The starting design is a 64-residue, three-helix minibinder set against a BFN domain-containing protein from unclassified Candidatus Omnitrophota. All structures and binding outcomes here are computed, and none comes from an assay.

Target sequence: MIKEARITSLVSLFPLPQYVVVLEDLEKTRLVPIWIGVNEGNAIALEMQGEKFPRPLTHDLMVNLLKELGAVVEKVVVNDLKENSYYALIHVRHNGKALTLDARPSDSLALAVRLHCPIFIDETVLKKCPPVHGPISQDEIEKFKKELKTMTPEEFFKSLEEAPPAPEGGESQPPDDEEEEEGGEEEKE

Starting design: SEKEELIEEILSMLEKLEEYLKEKGKDYSIVESIKAYLKENPEGNDEIIKIAFYMLQFLRSSLQ

Backbone model:
Amino acid sequence: MIKEARITSLVSLFPLPQYVVVLEDLEKTRLVPIWIGVNEGNAIALEMQGEKFPRPLTHDLMVNLLKELGAVVEKVVVNDLKENSYYALIHVRHNGKALTLDARPSDSLALAVRLHCPIFIDETVLKKCPPVHGPISQDEIEKFKKELKTMTPEEFFKSLEEAPPAPEGGESQPPDDEEEEEGGEEEKE
Amino acid sequence: SEKEELIEEILSMLEKLEEYLKEKGKDYSIVESIKAYLKENPEGNDEIIKIAFYMLQFLRSSLQ
């Protein structure tokens, strides 16, 4: 069974060449964060912001090609999570026939935002993702802060808390090796 | 805010995890990705904290 979803967040990880796109089912039961490449993330961001360029970019060209061929994209489905990779299907109707294309979630979402077609997530993928709760309570915040202050790295990796399956997708992996950045200058007011 | 303070604690833990992974010669790129996400979202609303928690669980499971 598939559940309709929406893009709720798209976050650039600059200077890393990645974005995180976050999907949420319409019933707001799960969040599905997917690590995607910078090119596909830019494609999603530009369309969501309404930016128009004088020349078609790659995903604009894909839309133009589909339209010129008379192909209709009916929906996109994030249908699987295997070995740290999310998979997607693009459902196309062409010449009265239903076609299904294997695709990266990033490309599928870039098309979906341009075509305004519905986005779905298979329940098997949703069940592998953490449940969405209401607002995080003050008690939960304080409890987590205390755990973090006293927890060693070894304890972190041996925590008894339930761990979700590792998110998977062609674009859900962290980036390849890169130069270290000495972060820690994030300002709080 | 309390949520901004939580993000600071998460970032502090991530620094420890990064040093730990470096000492073990293990891949720490996931840690860098989580740090970047949190630095781009310093306001620390409920959604950001929930995603950060999921990313931490992902980090833990990817090295088990």
């Amino acid at each position: 069974m598939i559940k309709e979803a929406r893009i709720t967040s798209l976050v650039s990880l600059f200077p890393l060449p990645q974005y995180v796109v976050v999907l949420e089912d319409l019933e707001k039961t799960r969040l599905v964060p997917i690590w995607i490449g910078v090119n596909e993330g830019n494609a999603i961001a530009l369309e969501m912001q309404g930016e128009k360029f004088p020349r078609p970019l790659t995903h604009d060209l894909m839309v133009n090609l589909l339209k010129e061929l008379g192909a209709v994209v009916e929906k996109v489905v994030v249908n699987d999570l295997k070995e740290n990779s999310y998979y997607a299907l693009i459902h196309v109707r062409h010449n009265g026939k239903a076609l299904t294309l294997d695709a990266r979630p990033s490309d599928s979402l870039a098309l979906a935002v341009r075509l305004h077609c519905p986005i779905f997530i298979d329940e098997t993928v949703l069940k592998k993702c953490p449940p969405v709760h209401g607002p995080i309570s003050q008690d939960e915040i304080e409890k987590f802060k205390k755990e973090l202050k006293t927890m060693t790295p070894e304890e972190f990796f041996k925590s008894l808390e339930e761990a979700p399956p590792a998110p998977e997708g062609g674009e859900s992996q962290p980036p390849d090796d890169e130069e270290e950045e000495e972060g820690g200058e994030e300002e709080k007011e | 805010s309390e949520k901004e303070e939580l993000i600071e604690e998460i970032l502090s833990m991530l620094e420890k995890l990064e040093e730990y992974l470096k000492e073990k010669g293990k891949d720490y790129s996931i840690v860098e990705s989580i740090k970047a996400y949190l630095k781009e979202n310093p306001e620390g609303n409920d959604e950001i904290i929930k995603i950060a928690f999921y990313m931490l669980q992902f980090l833990r499971s990817s090295l088990q």

Helix 1 runs along the target's helical region from Q138 to F157. Helix 2 lies by target V11 and L13, while helix 3 spans the sheet around target W35 and the aromatic target residues F144, F156 and F157. Residues belong to the binder unless marked as the target's. Each variant is made from the best design so far, called the reference, and its substitutions are kept only if it replaces that reference.

The first variant combines E15→L, Y37→I and M55→A. E15 has no stable contact, Y37 rests on target V11, and M55 on target V20 and W35. With the binder so modified, predicted affinity falls. No reliable pose emerges, but the smaller side chains at 37 and 55 may cover the sheet less well.

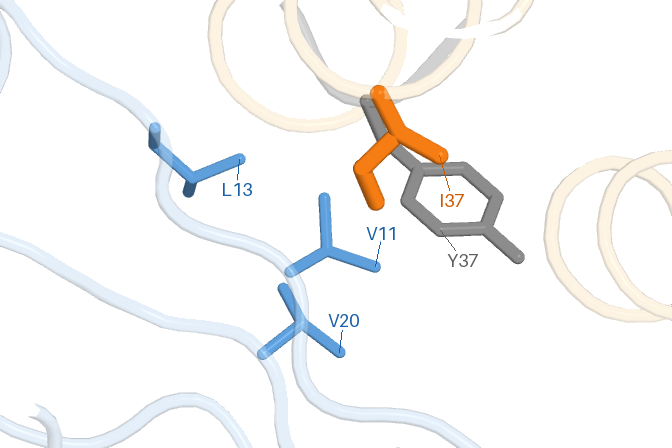
Y37→I beside target V11, L13 and V20, with the old side chain gray, the new one orange and target residues blue. Only one of the repeated predictions is pictured each time, with dashes for its possible hydrogen bonds; the description keeps to bonds found in a majority of the models.

Next, I30→L alters a residue with no lasting contact, and Y37→F removes the hydroxyl from the ring on target V11. With both in place, the binder is predicted to outperform the reference, and replaces it. The pose shifts, L30 reaches target W35, and F37 covers target V11, L13 and V20. This hydrophobic patch plausibly suits a fully nonpolar ring.

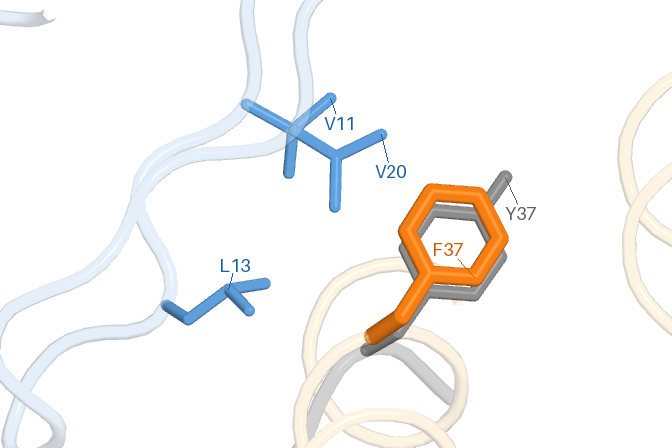
Y37→F with target V11, L13 and V20.

E9→D, M13→D and E32→K follow. E9 lies against target K145, L148 and K149, M13 meets target L148 and M151, and E32 grazes target L16. What they produce is weaker predicted binding. The binder cannot be placed confidently; putting a carboxylate into the nonpolar site of M13 is a likely cost.

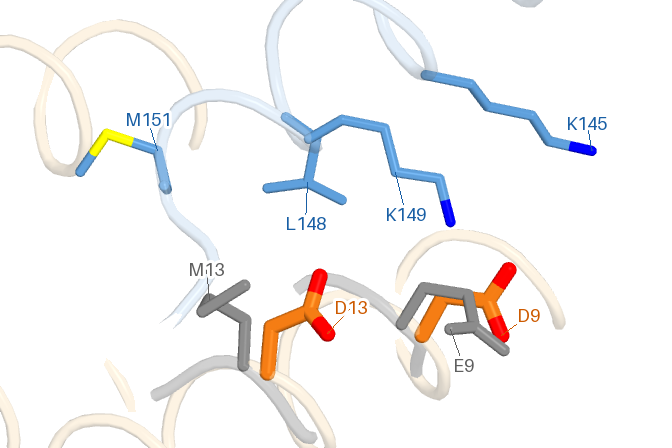
M13→D and E9→D with target K145, L148, K149 and M151.

E2→P removes an acid near target E142, and F58→R replaces a ring touching target W35, L81 and N84. The model indicates a stronger interface, making this the reference. P2 rests on target Q138 and I141, and R58 hydrogen-bonds to the backbone of target N84. Relief of charge repulsion, the new bond, or both may contribute.

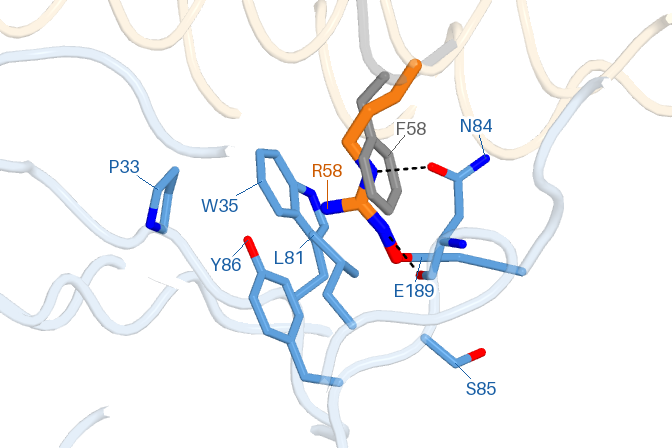
F58→R with target W35, L81 and N84.

Here M13→L, E40→R and M55→L are examined. M13 contacts target L148 and M151, E40 target V11, and M55 target W35. Predicted binding is enhanced, and all three are kept. In a shifted pose, binder L13 meets target M151 and F156, R40 bonds to the backbone of target S12, and L55 touches target L13 and W35. The leucines may fit these nonpolar surfaces better, though their effects are not isolated.

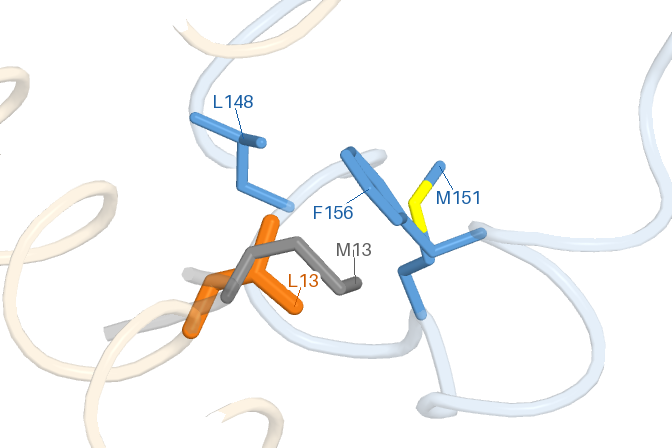
M13→L with target L148, M151 and F156.

L17 sits among target P153, F156 and F157, and E47 hydrogen-bonds to target S9. It is through L17→T and E47→I that the binder is modified, and its predicted affinity falls sharply. No dependable pose is found. Threonine is probably too small and polar for the aromatic cluster.

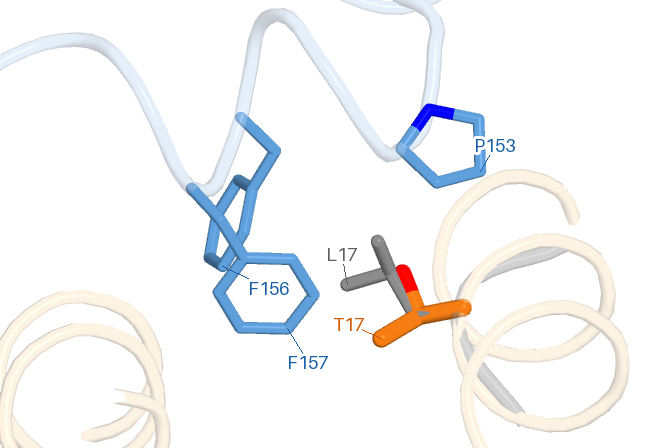
L17→T, overlaid on the reference pose, with target P153, F156 and F157.

L30→Q changes a contact with target L16 and W35. R60→K changes one with target F156 and S159, including a hydrogen bond to the F156 backbone. With these in place, the binder is predicted to fall far short of the reference. Q30 loses target W35, while K60 touches target F156 and L160 but bonds to target S159 instead. The lost backbone bond may matter, as may the accompanying loss of the bond from Y54 to target W35.

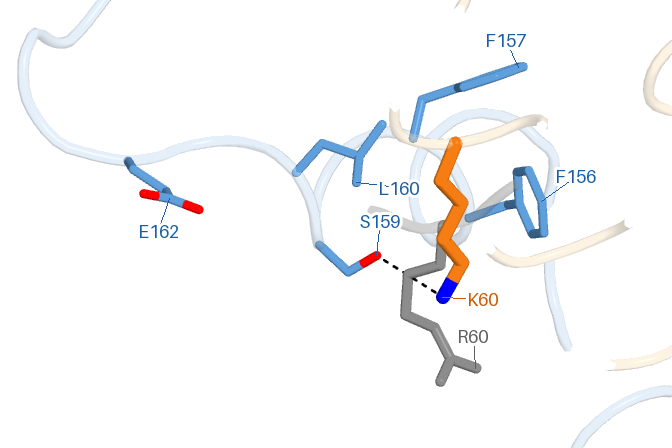
R60→K with target F156, S159 and L160.

E5→D shortens the salt-bridge partner of target K145, and E9→K reverses a charge beside target K145, L148 and K149. What the pair produces is much weaker modelled binding. D5 keeps the bridge, but K9 loses target K149, and K16 leaves target P153. A positive charge between target lysines is the likelier liability.

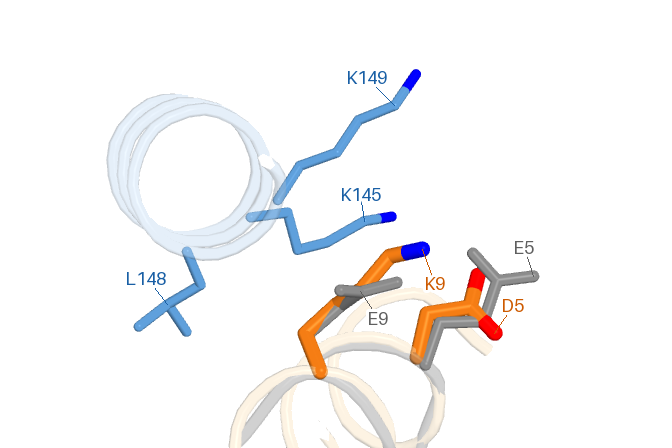
E9→K and E5→D with target K145, L148 and K149.

Another variant carries P2→S, S29→T, R40→E and N45→S. P2 touches target I141, S29 target L16, and R40 the backbone of target S12; N45 has no regular partner. The model finds interface strength about the same, so the reference stays. S2 gains a hydrogen bond to target Q138 and T29 reaches target P15, while E40 disengages. These changes may be minor or may cancel.

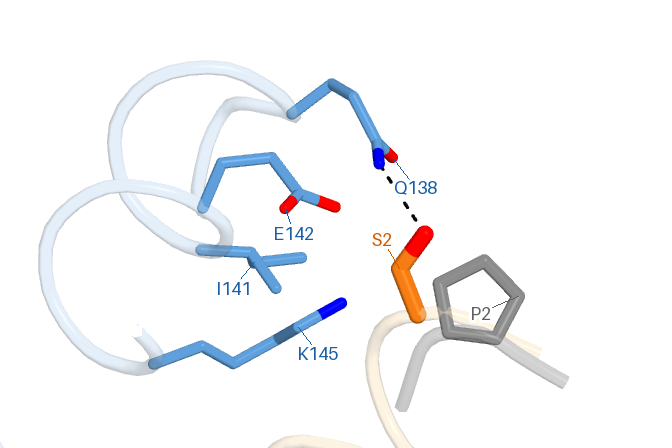
P2→S with target Q138, I141 and E142.

Here L56→M and Q57→E are examined, where L56 lies on target F156 and Q57 skims target A163. Predicted binding is essentially unaffected, and neither is kept. M56 holds the same contact and E57 only brushes target A166, suggesting that either nonpolar side chain serves at 56.

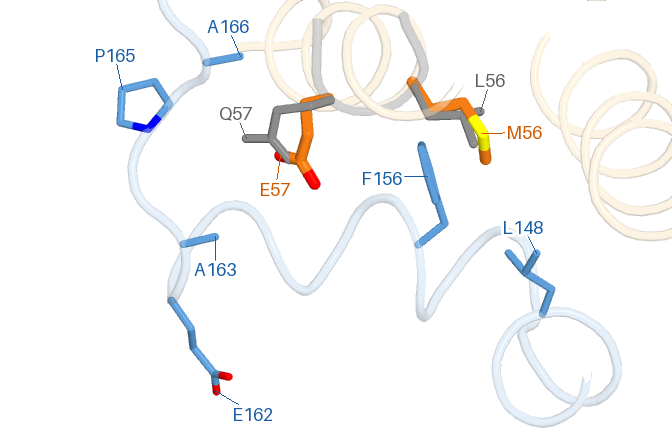
L56→M and Q57→E with target F156, A163 and A166.

F53 rests on target F144, and L55 on target L13 and W35. The binder is modified through F53→L and L55→Y, and its predicted affinity drops steeply. L53 retains target F144, while Y55 bonds to the backbone of target P33 and keeps target W35 but loses target L13. The pose shifts, perhaps to accommodate the bulky tyrosine, and the ring lost at 53 may add to the cost.

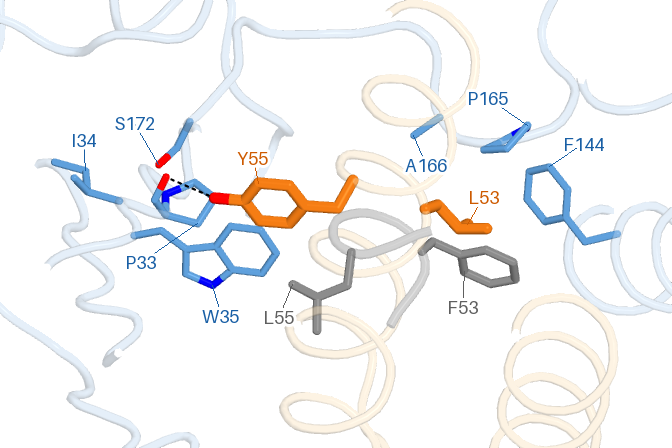
L55→Y and F53→L with target P33, W35 and F144.

K16→R is paired with S33→G. K16 touches target P153 and bonds to the backbone of target K149; S33 touches target L13 and L16, bonding to the former's backbone. With both in place, the binder is predicted to surpass the reference, and succeeds it. R16 bonds to the backbone of target L148 and M151, while G33 makes little contact. Arginine's ability to bridge carbonyls may explain the gain.

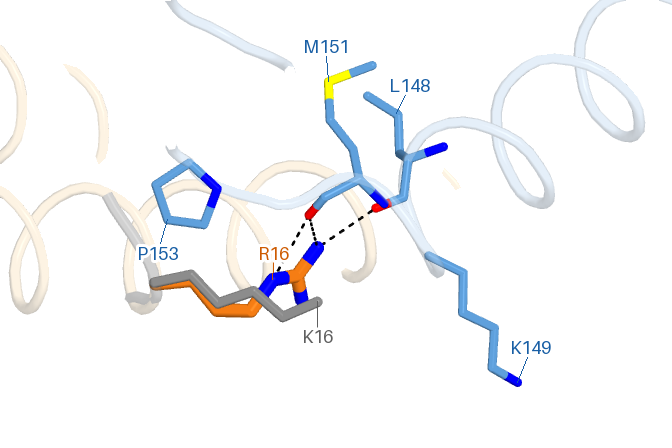
K16→R with target L148, K149, M151 and P153.

E9→D now comes with K50→E and S62→V. E9 lies along target K145, L148 and K149, K50 grazes target V132 and H133, and S62 has no consistent contact. What results is weaker predicted binding. D9 loses target K145, E50 meets target L31 and bonds to the backbone of target H133, and V62 stays unengaged. The shorter reach at 9 or the charge reversal at 50 could be responsible.

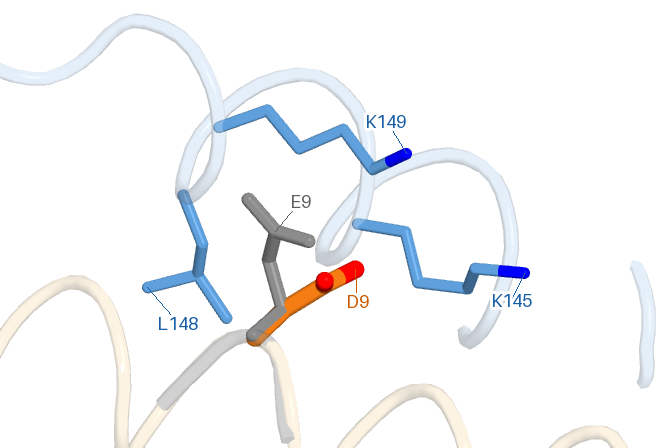
E9→D with target K145, L148 and K149.

L17→I alters the contact with target P153, F156 and F157, and S29→R lengthens a residue just reaching target L16. According to the model, interface strength is little changed, and the reference stands. I17 keeps the same partners and R29 lies against target L16. Position 17 apparently tolerates different branching when size and hydrophobicity are preserved.

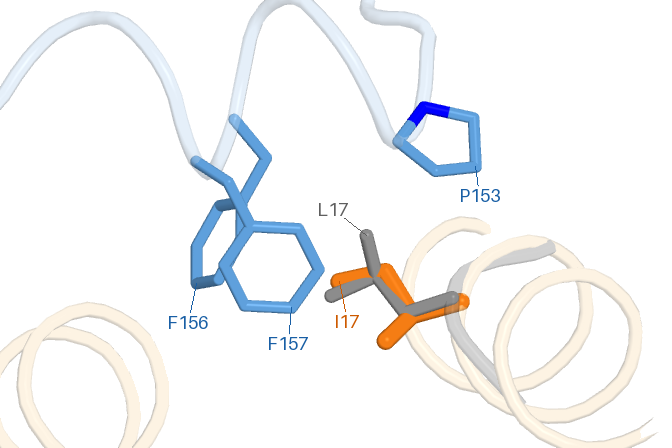
L17→I with target P153, F156 and F157.

Here A36→N, E47→L, K50→R and S61→K are examined. E47 hydrogen-bonds to target T8 and S9. The others make glancing contacts: A36 with target F14, K50 with target V132 and H133, and S61 with target L160 and P165. Predicted binding is enhanced, giving a new reference. N36 bonds to the backbone of target F14, L47 covers target T8 and L31, and K61 forms a salt bridge with target E168. R50 lies across target L31, V132 and I136 and bonds to the backbone of target G134. Fuller engagement of the target's loops probably helps, but no single substitution can be credited.

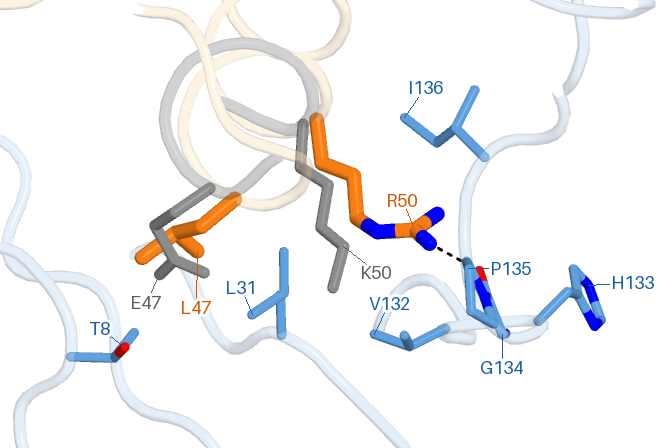
K50→R and E47→L with target T8, L31, V132, G134 and I136.

F53 contacts target F144 and L148, while R60 bonds to the backbone of target F156 and pairs with target E162. It is through F53→Y and R60→L that the binder is modified, and its predicted affinity falls greatly. The pose is unresolved. Leucine cannot make arginine's polar interactions, and the added hydroxyl may sit poorly in a nonpolar site.

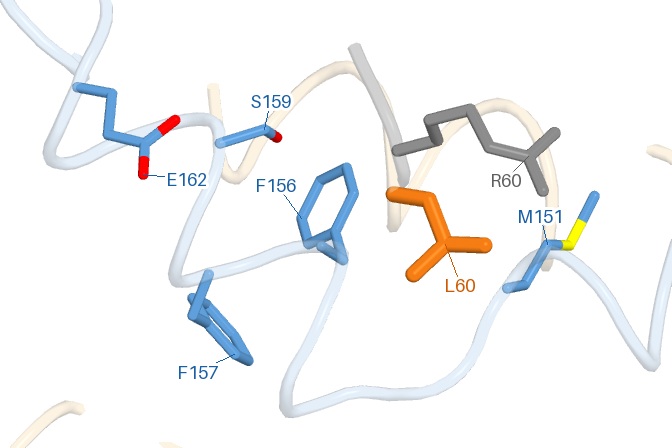
R60→L with target F156, S159 and E162.

Y20→M, Y54→F and L63→F come together. Y20 covers target P153, E154 and F157, and L63 touches target F157. Y54 meets target P33, W35 and A166, hydrogen-bonding to the tryptophan. With these in place, the binder is predicted to underperform the reference by a wide margin. M20 loses target E154, F54 touches target V20 and P33 without the bond, and F63 moves to target F156, S159 and L160. Both the missing hydroxyl at 54 and disturbed packing around target F157 are plausible causes.

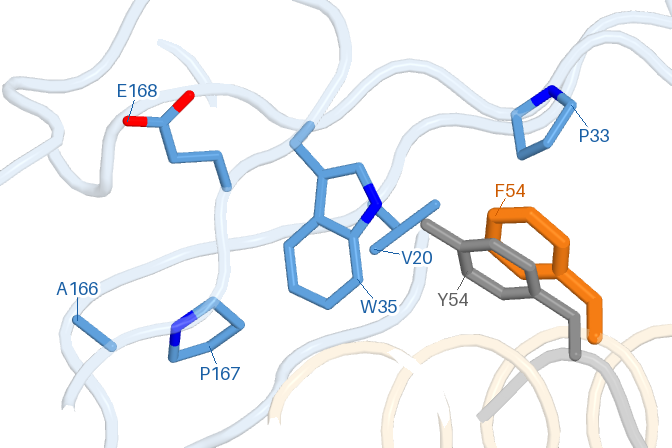
Y54→F with target V20, P33, W35 and A166.

The best design overall is the variant that introduces A36→N, E47→L, K50→R and S61→K. It also inherits E2→P, M13→L, K16→R, I30→L, S33→G, Y37→F, E40→R, M55→L and F58→R. It is predicted to bind far better than the starting design, with a confidently modelled interface.

Final design: SPKEELIEEILSLLERLEEYLKEKGKDYSLVEGIKNFLKRNPEGNDLIIRIAFYLLQRLRKSLQ

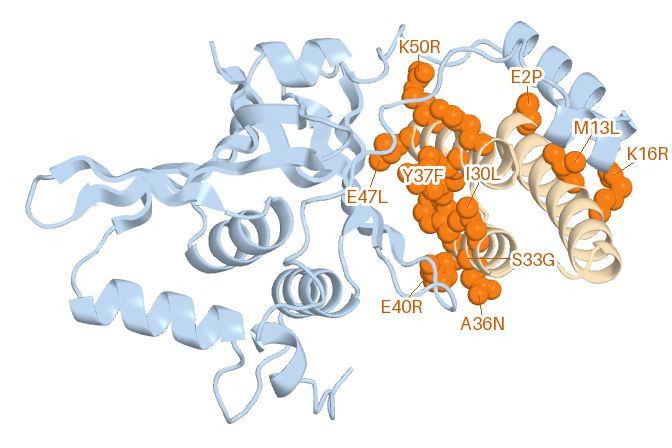
The final complex, with the target pale blue, the binder pale orange and side chains that differ from the start as orange spheres.

The predictions favor hydrophobic coverage of two target surfaces, although grouped substitutions make each positional preference an inference. On the helical surface around target F144, F156 and F157, they favor aliphatic side chains at binder positions 13, 17, 56 and 63, with the rings of Y20 and F53. On the sheet and adjoining loop, they favor F37, leucines at 47 and 55, and Y54 with its bond to target W35. Around this core, they favor arginines at 16, 50, 58 and 60 that reach the target backbone, and glutamates at 5 and 9 beside target lysines. They disfavor variants with polar or charged residues at 13, 17 or 30, a shortened or positive residue at 9, a very small or bulky one at 55, or replacements for F53, Y54 or R60.